# Mutations in a nanobody designed against a DUF3024 domain-containing protein

Target, a DUF3024 domain-containing protein from Gammaproteobacteria: MTVSKLEEMSDRIELAHQRVQKDFQDINPVVGLSRKMRDIGYDVDVIMIDCHSTKRRIILLLHDDSPNTVRYQFAFLDKDPGDQYEDISHQELSEQMLYDWMVSYFSKTNL

Starting nanobody, numbered sequentially along the chain: DVQLQASGGGSVQAGGSLRLSCVASQNISIFVELGWYRQVPGSQRERVALIAGDNAYYAGSVEGRFTISRDNAKNSIYLQMNNLKPEDSAVYYCRARLTRSYWGQGTQVTVSS

Computed backbone of the complex, before any changes:
């Protein structure tokens, strides 16, 4: 069940990422998954979607205790993310919304 | 700091319409998310409508009845609420987010049967 929720989100991110790369030559984010928090006792997977040209990062947290909720933050590669997380339903965070987030957050250069 | 000023709330009978407005103190084009949330006392604030990029997203309970829009020239975000129901009664808050969230002060909507 927990692996299923992570696999579903990873699949949506992969599809959104492919669409972003097809639609925008200058947006090429790198997606990473970290399960290393489990090594220090936290039951959470961390997905990072990184745009190196803008130094921007989207962070998703998938907690075992809240499998139907994703915590997310729009952050930076070169700064600590802080505690500006918000919740969205796992079901609501669709491929289309992930695409929209990537395009919007990684296309703005005024920061 | 960004300031948001919400307005347009009021009392209306079921089936009626209201349009909420939210004016930002700076250019709203820099935000990733623009949205409207609502809260009844004793409950968590719930997302009603959201603009991400060029697309709008709605809670199921309001889809087809509410429309979120933006006017960048006026630094304004709108929520058109049609076919209002008593369960839509709440304080409505506008929100703009880049890395942190900025919230309006809220505007009360009361729908009587």
């Amino acid at each position: 069940m927990t692996v299923s929720k992570l696999e579903e989100m990873s699949d949506r991110i992969e599809l959104a990422h492919q669409r972003v790369q097809k639609d925008f030559q200058d947006i090429n984010p790198v997606v990473g998954l970290s399960r290393k928090m489990r090594d220090i006792g936290y039951d959470v997977d961390v997905i990072m979607i990184d745009c190196h040209s803008t130094k921007r990062r989207i962070i998703l947290l998938l907690h075992d205790d809240s499998p139907n909720t994703v915590r997310y933050q729009f952050a930076f590669l070169d700064k600590d993310p802080g505690d500006q997380y918000e919740d969205i339903s796992h079901q609501e965070l669709s491929e289309q919304m992930l695409y929209d987030w990537m395009v919007s957050y990684f296309s703005k250069t005024n920061l | 700091d960004v300031q948001l000023q919400a307005s347009g709330g009021g009392s209306v009978q079921a089936g009626g319409s209201l349009r909420l407005s939210c004016v930002a103190s700076q250019n709203i084009s820099i935000f990733v998310e623009l949205g409207w949330y609502r809260q009844v006392p004793g409950s968590q604030r719930e997302r009603v409508a959201l603009i991400a990029g060029d697309n709008a997203y709605y809670a199921g309970s309001v889809e087809g009845r509410f429309t979120i829009s933006r006017d960048n020239a006026k630094n304004s975000i709108y929520l058109q609420m049609n076919n209002l129901k008593p369960e839509d009664s709440a304080v409505y808050y506008c929100r703009a987010r880049l890395t942190r969230s900025y919230w309006g002060q809220g505007t009360q909507v009361t729908v009587s049967s």

All structures here are computed rather than measured, so every effect on binding is a prediction.

Step 1. R97->E reverses a charge in the binder's CDR3, where the arginine forms a salt bridge with target E86, hydrogen-bonds to the Q84 backbone and lies against F74. The variant ranks worse than its parent, the starting design. No reliable binding mode emerges, plausibly because the glutamate is repelled by E86.

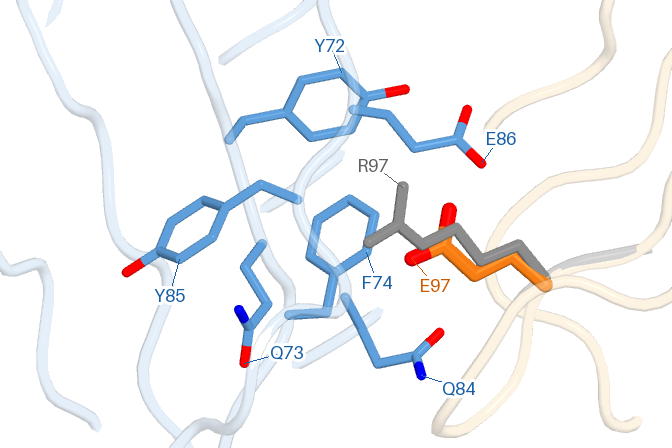
R97->E overlaid on the parent's pose near target F74, Q84 and E86, with the old side chain gray, the new one orange and target residues blue. Each close-up shows one of several predicted models, with close polar atoms joined by dashes; the text goes by what most predictions agree on, which may be fewer bonds.

Step 2. F31->L in CDR1 is paired with R100->G in CDR3. The phenylalanine only grazes target S104, while the arginine rests against target Q84. The result is a predicted loss, and the parent stays. The complex is too uncertain to show new contacts; glycine may loosen the loop, but either mutation could be responsible.

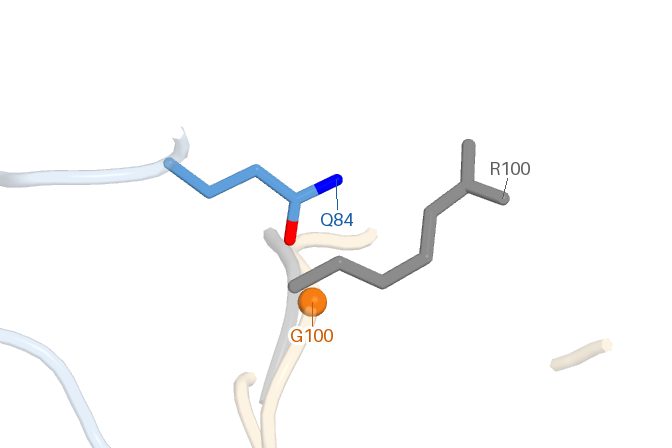
R100->G beside target Q84.

Step 3. A52->V enlarges a CDR2 residue that scarcely reaches target D100 and W101. Predicted affinity is higher, and the variant becomes the parent. The valine packs against both residues, and binder T99 gains contact with target F74. The two added methyl groups probably fill space that alanine leaves open.

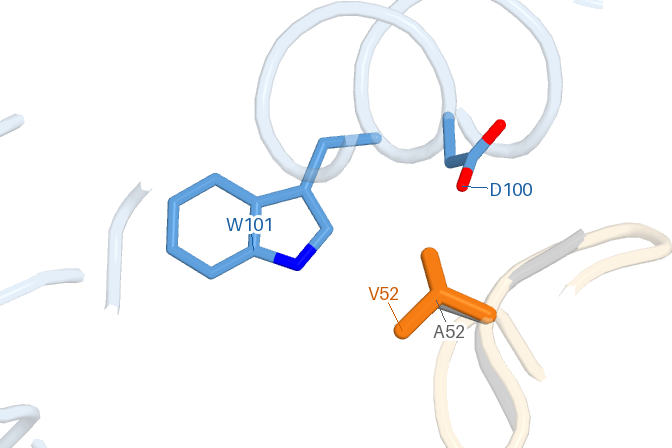
A52->V beside target D100 and W101.

Step 4. R97->L and T99->H both alter CDR3. In the parent, R97 contacts target F74, pairs with E86 and hydrogen-bonds to Y72 and the Q84 backbone, while T99 touches target F74 and F76. The pair gives a large predicted gain and is carried forward. L97 lies against target Y72, F74 and E86, and H99 hydrogen-bonds to the target F74 backbone while contacting F76 and Y105. Binder V32 also reaches target W101, although binder E33 and R100 lose their packing with target F74 and Q84, respectively. A better fit to the aromatic surface seems to outweigh the lost salt bridge, but this step does not separate the two mutations.

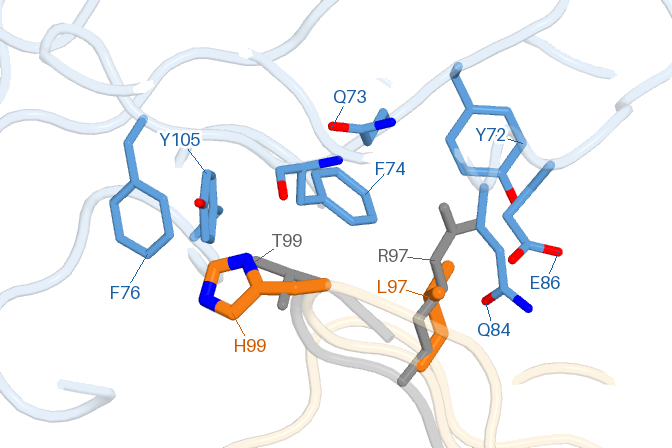
R97->L and T99->H among target Y72, F74, F76, Q84, E86 and Y105.

Step 5. L98->S places a small polar residue in CDR3 where leucine leans on target Y105. The variant scores below the parent and is dropped. Serine makes only glancing contact with target F74, and neighboring binder H99 loses its backbone hydrogen bond and its contact with Y105. The leucine may therefore both cover the tyrosine and position the loop.

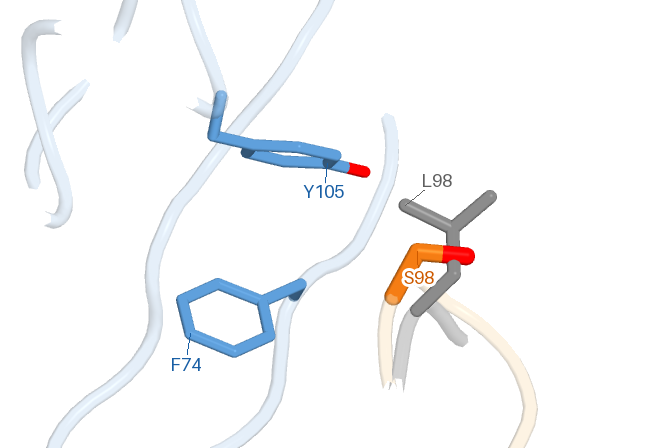
L98->S near target F74 and Y105.

Step 6. V32->L lengthens a CDR1 side chain nestled among target F74, W101 and Y105. This mutation is expected to hurt considerably. The binder cannot be placed with confidence, which suggests that the aromatic cluster has too little room for leucine.

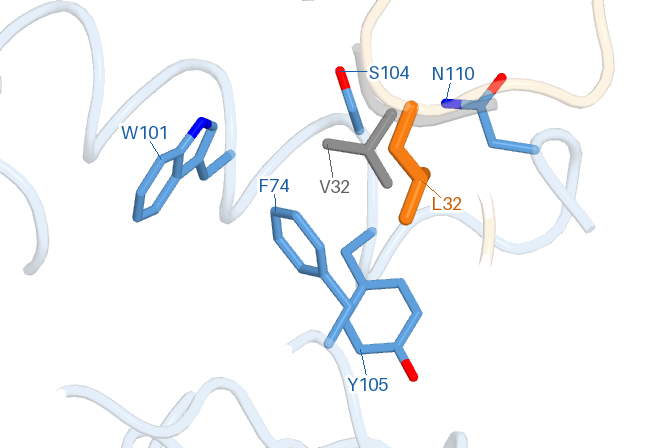
V32->L among target F74, W101 and Y105.

Step 7. I30->S changes a CDR1 residue with no consistent target contact, and G53->N adds a side chain where CDR2 just brushes target S104. The variant ranks better and becomes the new parent. N53 hydrogen-bonds to target D100 and packs against D100 and V103, whereas S30 only skims target N110. The asparagine is the likelier contributor, though neither mutation is tested alone.

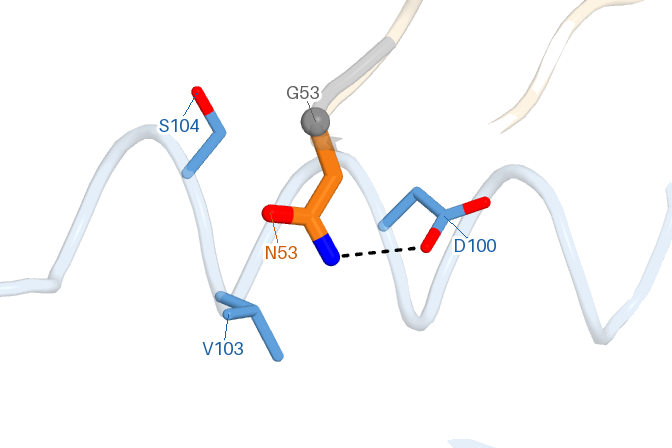
G53->N beside target D100, V103 and S104.

Step 8. E33->D shortens the CDR1 residue that hydrogen-bonds to target Y72 and W101, and R95->P replaces a CDR3 arginine paired with target E86. Predicted affinity is much lower. The model gives no dependable pose. Aspartate may fall short of the two hydrogen-bond donors, and proline cannot form the salt bridge and may distort the backbone.

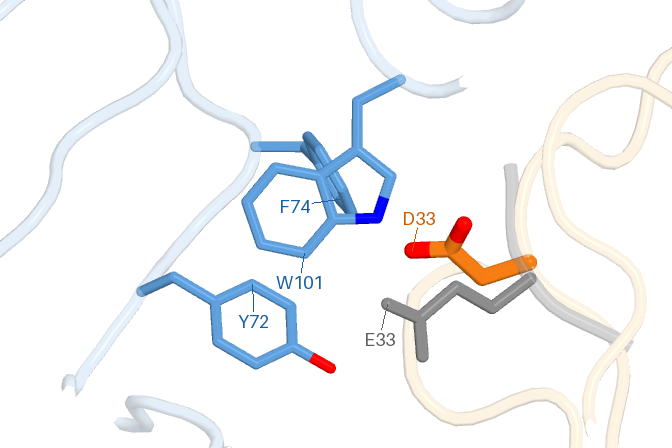
E33->D overlaid on the parent's pose near target Y72, F74 and W101.

Step 9. F31->Y adds a hydroxyl to the CDR1 ring that grazes target S104, while N55->P replaces a CDR2 residue hydrogen-bonded to target D100. Together they bring a large predicted loss. Y31 remains peripheral, P55 touches D100 without a hydrogen bond, and binder V32 loses contact with target W101. The missing bond or proline's rigid backbone is a plausible cause, although a role for Y31 is not excluded.

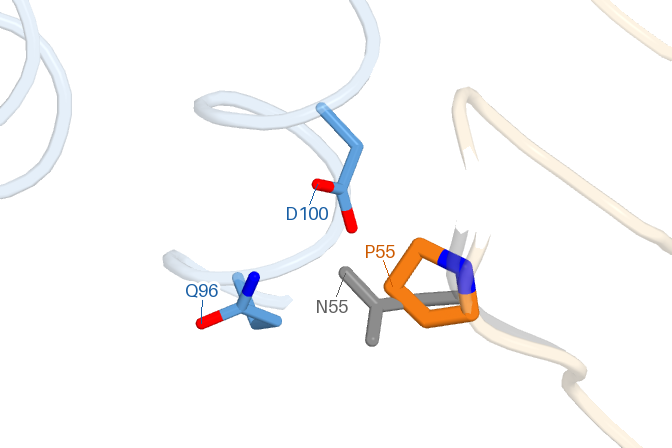
N55->P near target Q96 and D100.

Step 10. N55->Y exchanges the same hydrogen-bond partner of target D100, and L98->E puts an acid where CDR3 meets target Y105. The variant scores far below the parent. E98 forms salt bridges with target R56 and K108 but does not pack against Y105, Y55 contacts D100 without bonding to it, and binder V32 again leaves target W101. The new charge pairs apparently cannot make up for these losses.

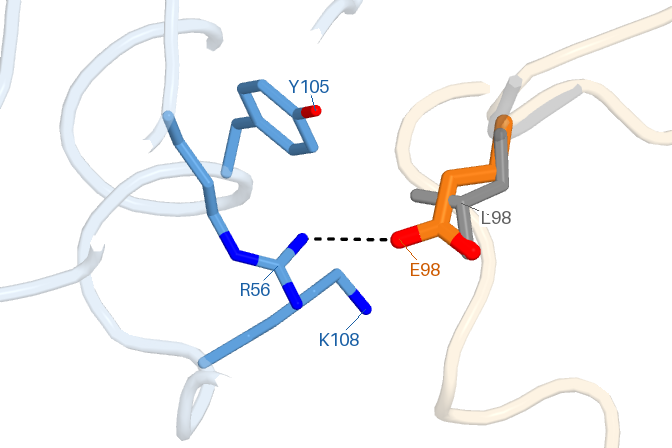
L98->E near target R56, Y105 and K108.

Step 11. S101->Q extends a CDR3 residue that hydrogen-bonds to target E86. Predicted affinity is essentially unchanged, and the parent is retained. Glutamine makes only faint contact with target Q84 and E86, so the serine's hydrogen bond probably contributes little.

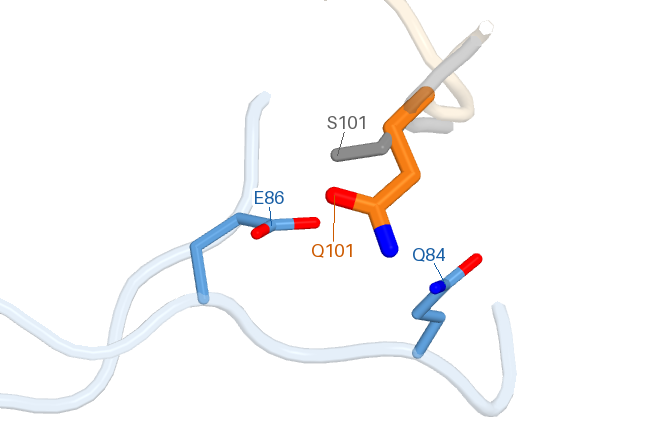
S101->Q near target Q84 and E86.

Step 12. S30->T modifies a CDR1 residue that hardly reaches target N110, and R95->D reverses the charge of a CDR3 salt-bridge partner of target E86. The combination ranks far worse. Its binding mode is unresolved, but repulsion between the aspartate and E86 is a more natural explanation than an extra methyl group at the periphery.

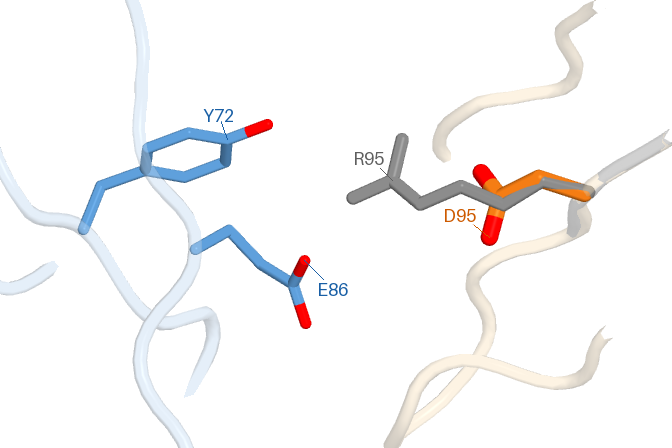
R95->D overlaid on the parent's pose near target Y72 and E86.

Step 13. Y57->I replaces a CDR2 tyrosine that lies along target Q96 and M97 and hydrogen-bonds to both their backbones and to D100. A large predicted loss follows. No trustworthy pose is available, but isoleucine lacks both the hydroxyl and the flat ring, and presumably cannot grip this helix in the same way.

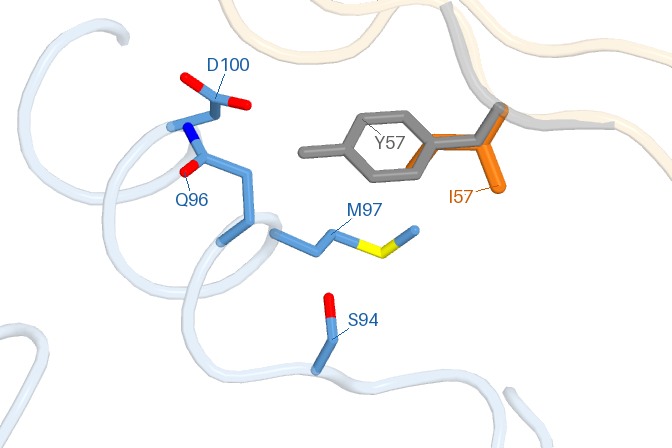
Y57->I overlaid on the parent's pose near target Q96, M97 and D100.

Step 14. L50->D and N53->I both fall in CDR2. The leucine lightly touches target M97, and the asparagine hydrogen-bonds to target D100 and contacts V103. The pair is expected to hurt greatly. New contacts cannot be assigned reliably; the aspartate may bring charge into a nonpolar setting, and isoleucine has no side-chain donor to offer D100.

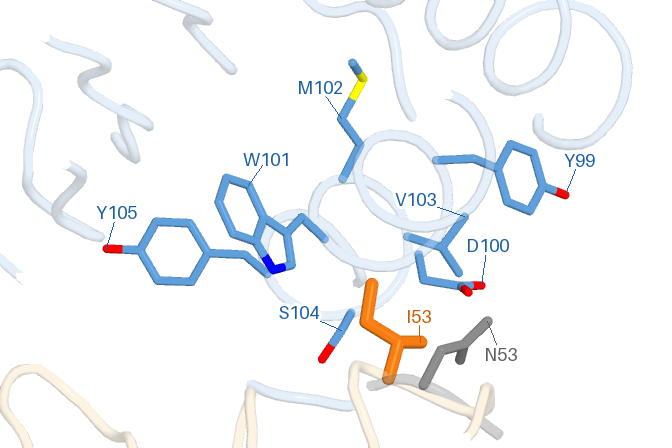
N53->I overlaid on the parent's pose near target D100, V103 and S104.

Step 15. S29->N changes a CDR1 residue in marginal contact with target N110. H99->V replaces the CDR3 histidine, which packs against target F76 and Y105 and hydrogen-bonds to Y105 and the F74 backbone. Predicted affinity is far lower than the parent's. N29 stays marginal and V99 keeps only the F76 contact, so loss of the histidine's polar ring is the probable cause.

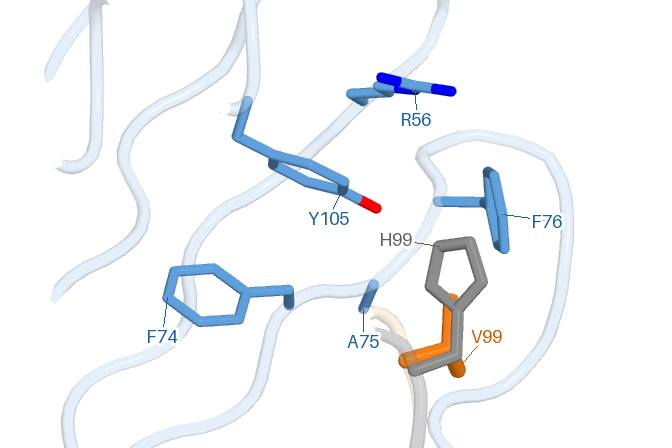
H99->V near target F74, F76 and Y105.

Step 16. L97->R restores the original CDR3 arginine where leucine sits against target Y72, F74 and E86. The reversion ranks far worse and is discarded. Arginine recovers the E86 salt bridge and the Q84 backbone hydrogen bond, but the packing against Y72 and F74 disappears, and binder V32 loses target W101. This single mutation shows that leucine matters in this parent, probably because covering the aromatic rings is worth more than another charge pair with E86.

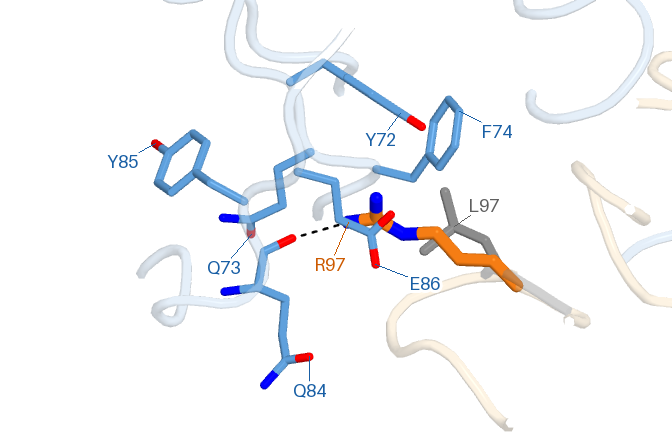
L97->R among target Y72, F74, Q84 and E86.

The best design is the one from step 7, carrying I30->S, A52->V, G53->N, R97->L and T99->H. It ranks far better than the starting nanobody, and its interface is predicted with confidence.

Final nanobody: DVQLQASGGGSVQAGGSLRLSCVASQNISSFVELGWYRQVPGSQRERVALIVNDNAYYAGSVEGRFTISRDNAKNSIYLQMNNLKPEDSAVYYCRALLHRSYWGQGTQVTVSS

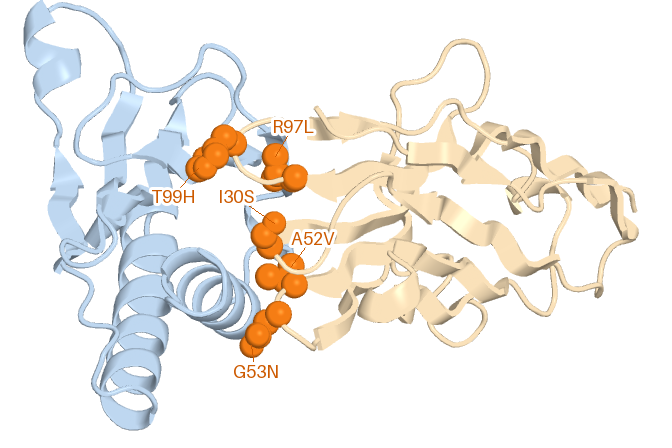
The whole final complex, with the target pale blue, the binder pale orange and side chains that differ from the start as orange spheres.

The predictions favor a binder that fits closely over the target's aromatic surface of Y72, F74, F76, W101 and Y105. That means compact valines at binder positions 32 and 52, leucines at 97 and 98, and probably a histidine at 99, which both packs and hydrogen-bonds. Along the target helix bearing D100, they favor hydrogen-bond donors: tyrosine at binder position 57 and, judging from paired mutations, asparagines at 53 and 55. Paired mutations also support keeping binder E33, which reaches target Y72 and W101, and binder R95, which pairs with target E86. Binder position 101 accepts either serine or glutamine.

The predictions disfavor a longer side chain at binder position 32, either charge at 97, and a small polar or acidic residue at 98. They also argue against placing acids next to target E86, removing donors around target D100, or giving up packing on the aromatic surface in exchange for a salt bridge.